# Tuning a minibinder against an IS200-like transposase domain

A tyrosine sits midway along a target strand, its backbone available for pairing and its ring for packing. It belongs to a transposase IS200-like domain-containing protein from Pseudomonadota, the target of our 77-residue minibinder.

Target sequence: MLPGQPHHVIIRGNNRQAVFIADEDYRFYLDKLIESCDKHMCAVHSYVLMTNHVHLLVTPEKEDSLSKLMQMIGRFYVQYFNHRYRRTGGLWDGRFKSAPVDTCL

Starting binder: NEKLIKELEKKIPSIMIKYMNNPKEGMEKIKKVVEEYLPKVNRTARIYMVDKKEKVLYILKIEGGKIEGKIEKEKLQ

Predicted complex (target, then binder):
């Protein structure tokens, strides 16, 4: 991970299941993403919330900022989702995938 | 069409990266790409670009293969 550089981040739901069902789910993720970025020193530039996965373009300030961001938002969202839809267990299919982006190209 | 979906999923992040510092224009470019592909792929998504200079969030809502309304703009605090 390269602090100060933008990263493209992807996280998916288990077994292609929907992670966003109602409009409130998108709003909860958005609000918590912004809050988590402020807390863990990440600058979010853009994001795509699809029904079964998420893309982020985010610049971490510190070496562990991205990992802490994704840990926080992942935990808050799965707790919200499980409560709202009365389920248990994990929601996300493993760890997030990330790569630094080359702004020269 | 799975091939068209994969192509769209590559184009949107590319535009986001290219227009990271010009998010209003970036979102307009994304809207045009979505309009071209979306009727064929029937997807639901929410696309967001942050403008830190103007302290606004640009929002594009896609429901079942159609753009819902126009690009929305929210103030960031």
């Amino acid at each position: 991970m390269l602090p100060g550089q933008p990263h493209h981040v992807i996280i998916r739901g288990n077994n292609r299941q929907a992670v966003f069902i109602a409009d409130e789910d998108y709003r909860f993720y958005l609000d918590k993403l912004i809050e988590s970025c402020d807390k863990h020193m990440c600058a979010v530039h853009s994001y795509v919330l699809m029904t079964n996965h998420v893309h982020l373009l985010v610049t971490p300030e510190k070496e562990d900022s991205l990992s802490k961001l994704m840990q926080m938002i992942g935990r808050f969202y799965v707790q919200y989702f499980n409560h709202r839809y009365r389920r248990t267990g994990g929601l996300w299919d493993g760890r997030f995938k990330s790569a630094p982006v080359d702004t020269c190209l | 069409n799975e091939k068209l979906i994969k192509e769209l999923e590559k184009k949107i992040p590319s535009i986001m990266i290219k227009y990271m510092n010009n998010p209003k224009e970036g979102m307009e470019k994304i809207k045009k790409v979505v309009e071209e592909y979306l009727p064929k792929v029937n997807r639901t998504a929410r696309i967001y670009m942050v403008d830190k200079k103007e302290k606004v969030l640009y929002i594009l809502k896609i429901e079942g293969g159609k753009i819902e309304g126009k690009i929305e703009k929210e103030k960031l605090q």

The binder's first strand pairs with target H45, Y47 (that tyrosine) and L49, while its first helix lies across the neighboring sheet. All structures and binding outcomes here are computed, not measured in a laboratory. Each variant is compared with the parent sequence, meaning the best design so far.

1. Is Y to M at position 48 harmful or helpful to the complex? Prediction: very harmful. On the binder's first strand, Y48 rests against target L30, Y47 and L49. Methionine keeps the backbone hydrogen bond and packing with Y47 but loses both leucines, suggesting that a flexible chain is a poor stand-in for the ring.

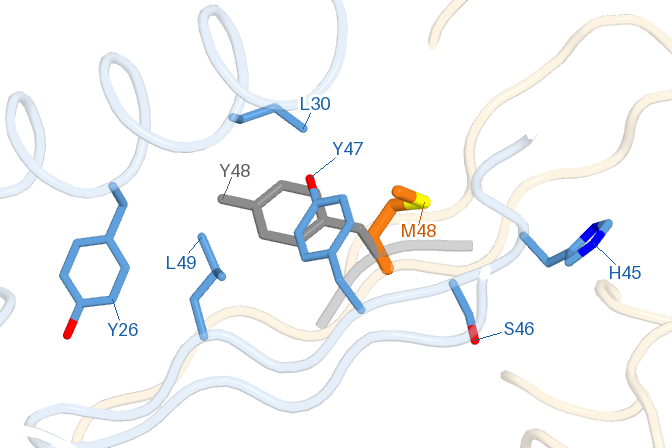
Y to M at position 48 near target L30, Y47 and L49, with the old side chain gray, the new one orange and target residues blue. Each close-up shows one of several predicted models, with close polar atoms joined by dashes; only those that persist from model to model count as bonds in the text.

2. Assuming the variant with P to I at position 13 were built, would it beat the parent sequence? Prediction: most likely, by a wide margin. Proline in the first helix touches target H8, while isoleucine also reaches H55, and binder E9 gains hydrogen bonds to target H53 and H55. Fuller packing and a more regular helix may both contribute. The substitution is kept.

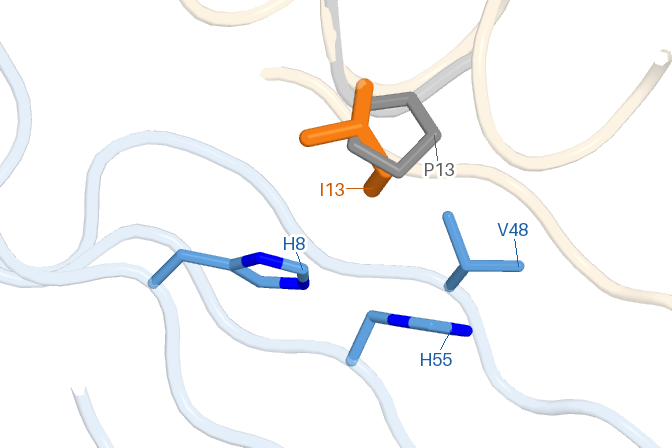
P to I at position 13, with target H8, V48 and H55.

3. Can a variant with Y to W at position 48 and E to S at position 74 out-bind the parent sequence? Prediction: no, it falls far short. Tryptophan retains the tyrosine's partners, while serine on the third strand gives up a salt bridge to target R27. The bulkier ring, the missing charge or both could be responsible.

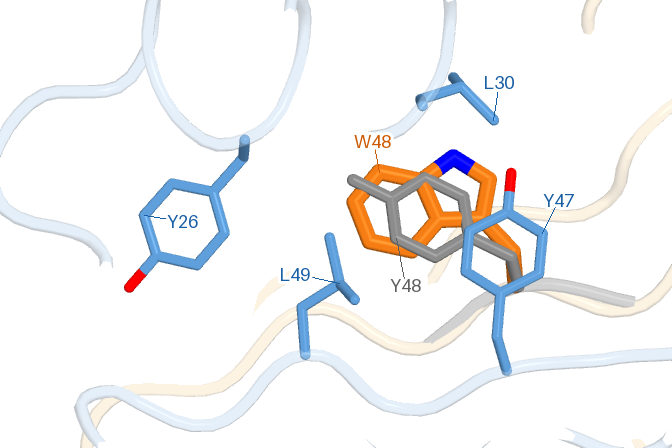
Y to W at position 48, with target L30, Y47 and L49.

4. Would V to R at position 50 plus L to G at position 57 improve our design? Prediction: no, it's a lateral change. Arginine preserves valine's packing against target V44 and H45 and its backbone bond to H45. Glycine on the second strand lets go of target L30, with no evident net cost for the pair.

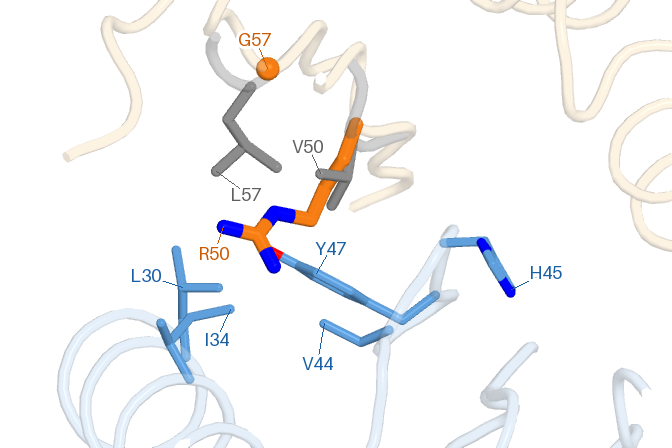
V to R at position 50 and L to G at position 57, with target L30, V44 and H45.

5. Is M to L at position 20 harmful or helpful? Prediction: neither, roughly neutral. Methionine in this binder loop meets target P6, H45, L57 and T103. Leucine keeps all but T103, so a shorter hydrophobic side chain seems sufficient.

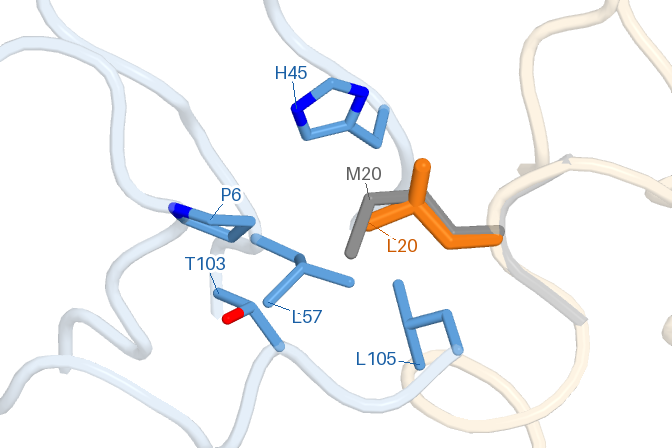
M to L at position 20, with target P6, H45, L57 and T103.

6. If built, would the variant with V to D at position 50 beat the parent sequence? Prediction: probably not; they'd be even. Aspartate loses target V44 but still touches H45 and bonds to its backbone. With either charge tolerated, this strand position appears to depend mainly on its backbone.

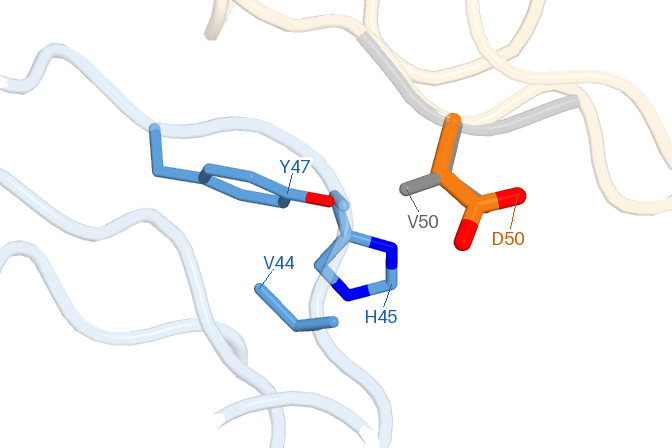
V to D at position 50, with target V44 and H45.

7. Can the variant with I to L at position 47 out-bind the parent sequence? Prediction: no, it ties. Both isomers lie against target V48 from the first strand, and the contact seems indifferent to where the side chain branches.

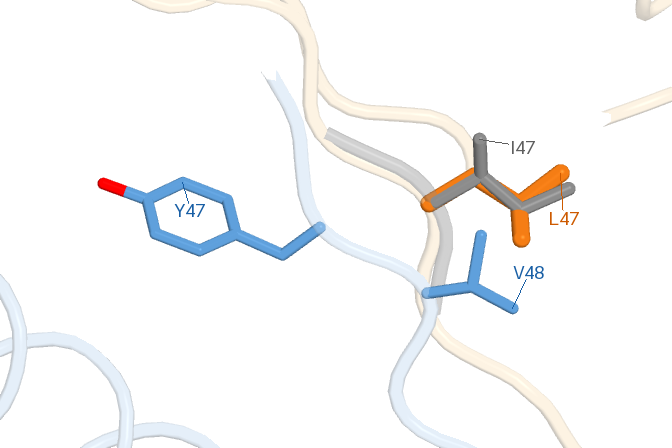
I to L at position 47, with target Y47 and V48.

8. Would adopting E to Y at position 9 improve our design? Prediction: no, a setback. Glutamate on the first helix hydrogen-bonds to target H53 and H55, whereas tyrosine leans against M50 and H53. The added packing apparently does not repay the loss of a polar partner for the histidines.

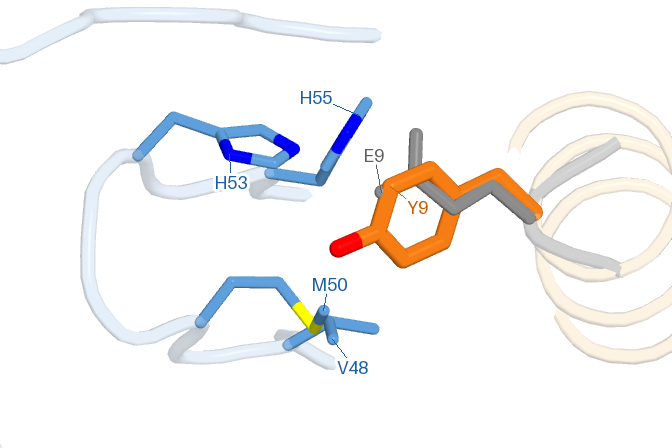
E to Y at position 9, with target M50, H53 and H55.

9. Are I to V at position 5 and K to L at position 52 together harmful or helpful? Prediction: roughly neutral. Neither residue at helix position 5 holds a lasting target contact. In the binder's loop, K52 touches target A43 and hydrogen-bonds to the V44 backbone. Leucine only grazes that area, so those interactions look dispensable.

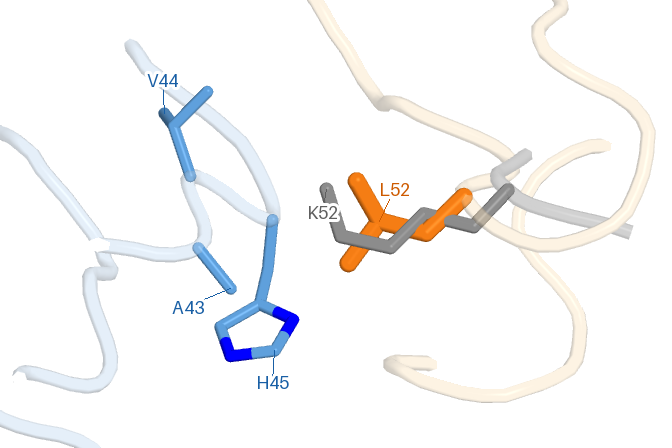
K to L at position 52, with target A43, V44 and H45.

10. Assuming we built K to P at position 52, would it beat the parent sequence? Prediction: probably not; expect a draw. Proline drops lysine's contacts with target A43 and V44 and forms no stable replacement, further evidence that this loop position contributes little.

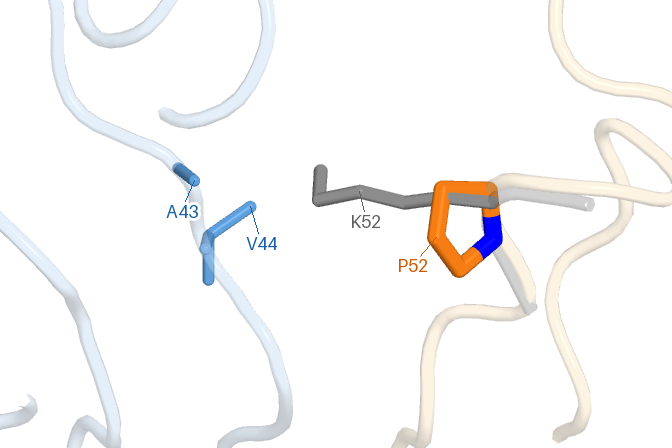
K to P at position 52, with target A43 and V44.

11. Can the variant with R to I at position 43 out-bind the parent sequence? Prediction: yes, it can. Arginine in the loop before the first strand has no settled target partner, but isoleucine nestles against target M50, a plausible hydrophobic match. Binder E2 also gains a salt bridge to target R16. This variant becomes the parent sequence.

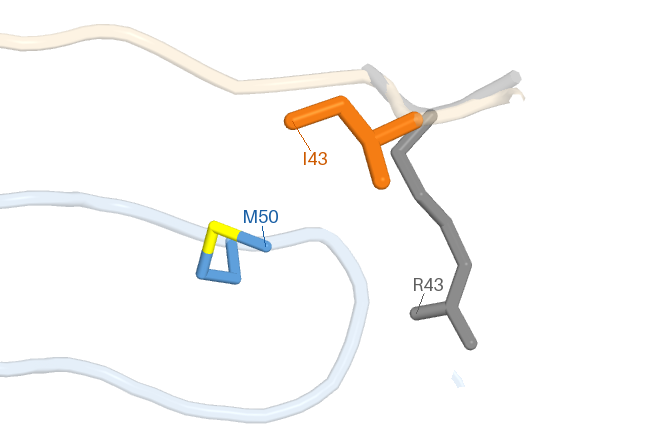
R to I at position 43, with target M50.

12. Would switching to the variant with R to L at position 46 improve our design? Prediction: no, a step back. Leucine keeps the strand's backbone bond to target L49 and its packing with Y26, but cannot replace arginine's salt bridge to D23. That loss is the likely cause, although binder I43 also slips off target M50.

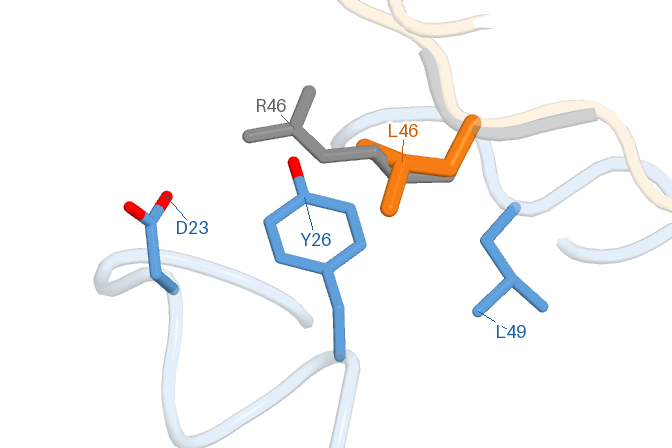
R to L at position 46, with target D23, Y26 and L49.

13. Does M to L at position 16 harm or help the complex? Prediction: neither. From the first helix, methionine spans target S46, Y47 and V48, while leucine reaches only S46. Other contacts shift in both directions, and they do not clearly explain the tie.

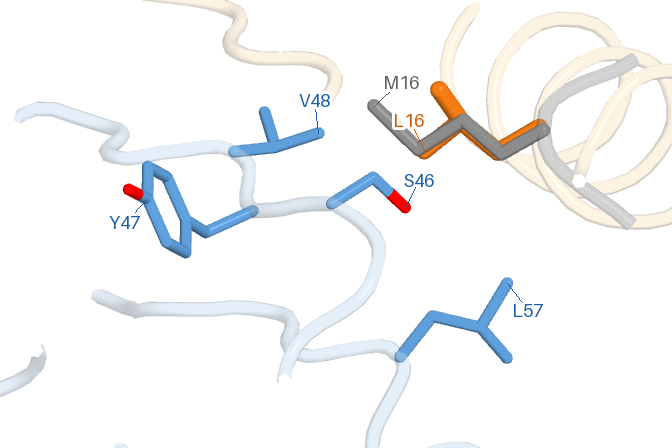
M to L at position 16, with target S46, Y47 and V48.

14. If built, would a variant with K to Y at position 18 and Y to G at position 48 beat the parent sequence? Prediction: most likely, yes. On the helix, tyrosine settles against target L105, which lysine only brushes. Glycine sheds the old ring's packing but keeps the backbone bond to target Y47, and binder R46 and L57 pick up contacts with target L49 and Y47, respectively. These neighbors may compensate for the missing ring, but neither substitution can be credited alone. Both are carried forward.

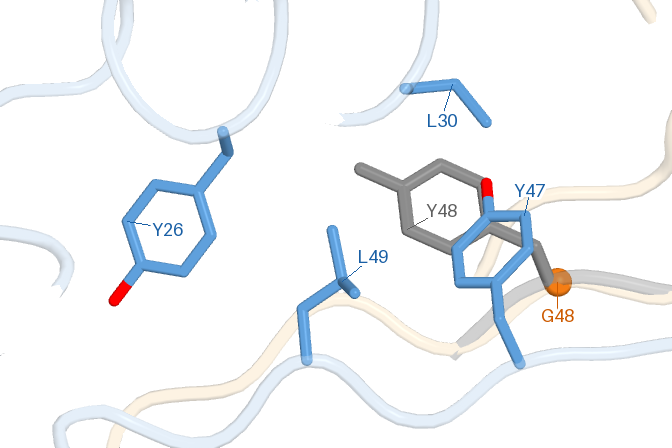
Y to G at position 48, with target L30, Y47 and L49.

15. Can a variant with E to F at position 9 and I to L at position 12 out-bind the parent sequence? Prediction: no, they finish level. Phenylalanine trades hydrogen bonds to target H53 and H55 for packing against M50 and H53, and helix position 12 loses its faint touch on target V48. Binder Y58 gains a backbone hydrogen bond to target Y47. Why this pair ties when tyrosine at position 9 loses is unclear.

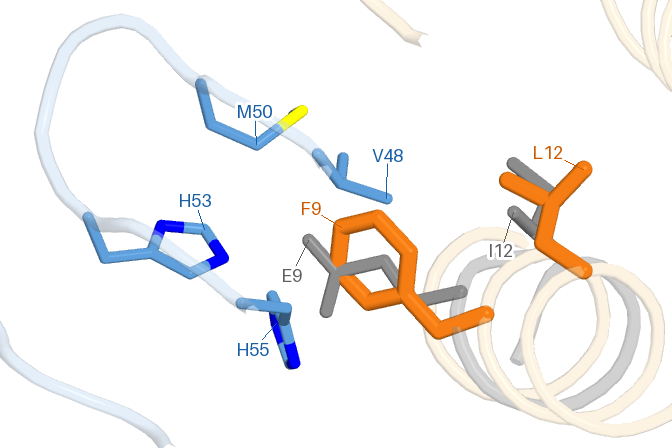
E to F at position 9 and I to L at position 12, with target V48, M50, H53 and H55.

16. Would E to K at position 2 plus I to M at position 17 improve our design? Prediction: no, a sideways move. Methionine covers target L57 and V101 just as isoleucine does. Near the start of the same helix, lysine replaces the salt bridge to target R16 with a like-charge encounter, so that bridge seems to matter little.

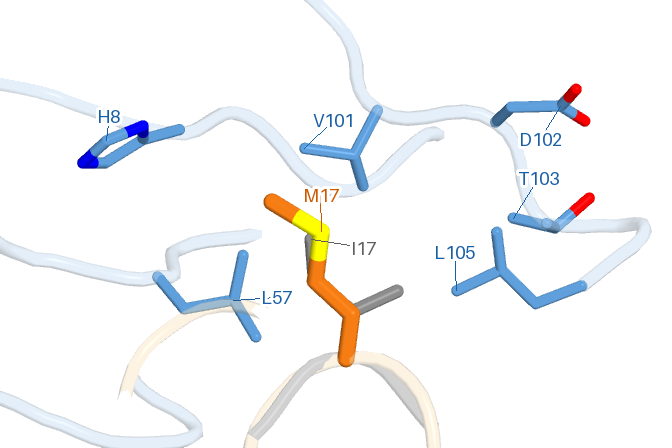
I to M at position 17, with target L57 and V101.

17. Is R to K at position 46 harmful or helpful? Prediction: roughly neutral. Lysine maintains the salt bridge to target D23, the packing with Y26 and L49, and the backbone pairing. Set beside the leucine result, this points to positive charge as the useful feature.

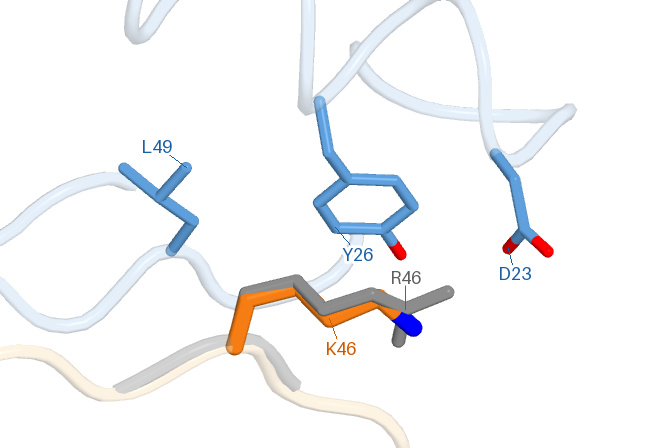
R to K at position 46, with target D23, Y26 and L49.

18. Assuming G to Q at position 48 were built, would it beat the parent sequence? Prediction: probably not; it would fall short. Glutamine keeps glycine's backbone bond to target Y47 and adds packing and further hydrogen bonding there, but binder L57 loses touch with that tyrosine. A polar group may be displacing a more useful hydrophobic contact.

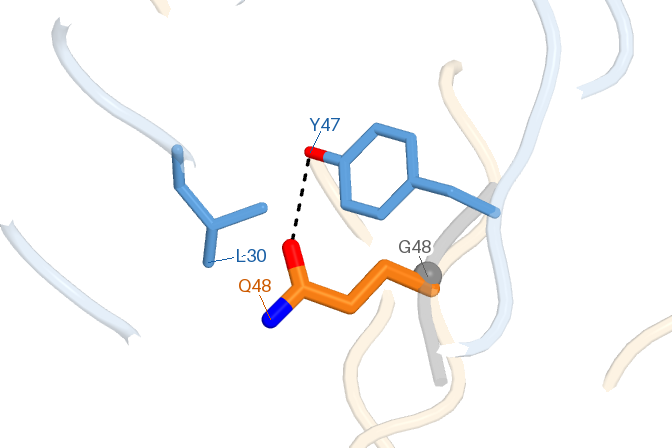
G to Q at position 48, with target L30 and Y47.

19. Can the variant with I to K at position 17 out-bind the parent sequence? Prediction: no, it ties. Lysine retains isoleucine's contact with target V101, perhaps through its hydrocarbon stem. Both it and binder M20 lose target L57, without an apparent penalty.

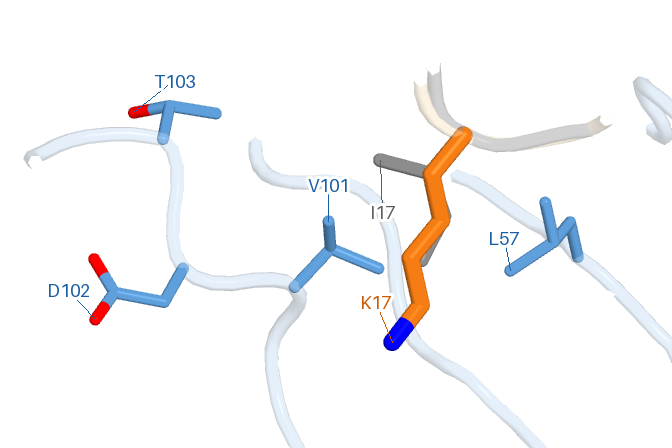
I to K at position 17, with target L57 and V101.

The best design is variant 14, predicted to bind far better than the start through a confidently modelled interface. It carries P to I at position 13, K to Y at position 18, R to I at position 43 and Y to G at position 48.

Final binder: NEKLIKELEKKIISIMIYYMNNPKEGMEKIKKVVEEYLPKVNITARIGMVDKKEKVLYILKIEGGKIEGKIEKEKLQ

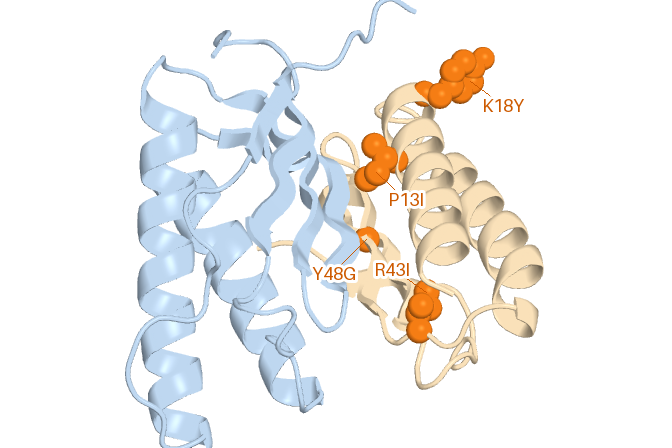
The final complex, with the target pale blue, the binder pale orange and side chains that differ from the start as orange spheres.

For this target, the predictions favor a binder strand whose positions 46, 48 and 50 pair with the backbone of target L49, Y47 and H45, with arginine or lysine at 46 facing target D23. Around it, they favor isoleucine at 13 against target H8 and H55, isoleucine at 43 against target M50, and glutamate at 9 for target H53 and H55, although phenylalanine ties in a paired variant. Tyrosine at 18, beside target L105, and glycine at 48 are supported only together.

Binder positions 16, 17, 20, 47, 50 and 52 tolerate the replacements tried. The predictions argue against proline at 13, tyrosine at 9, leucine at 46, methionine or glutamine at 48, and tryptophan at 48 combined with serine at 74.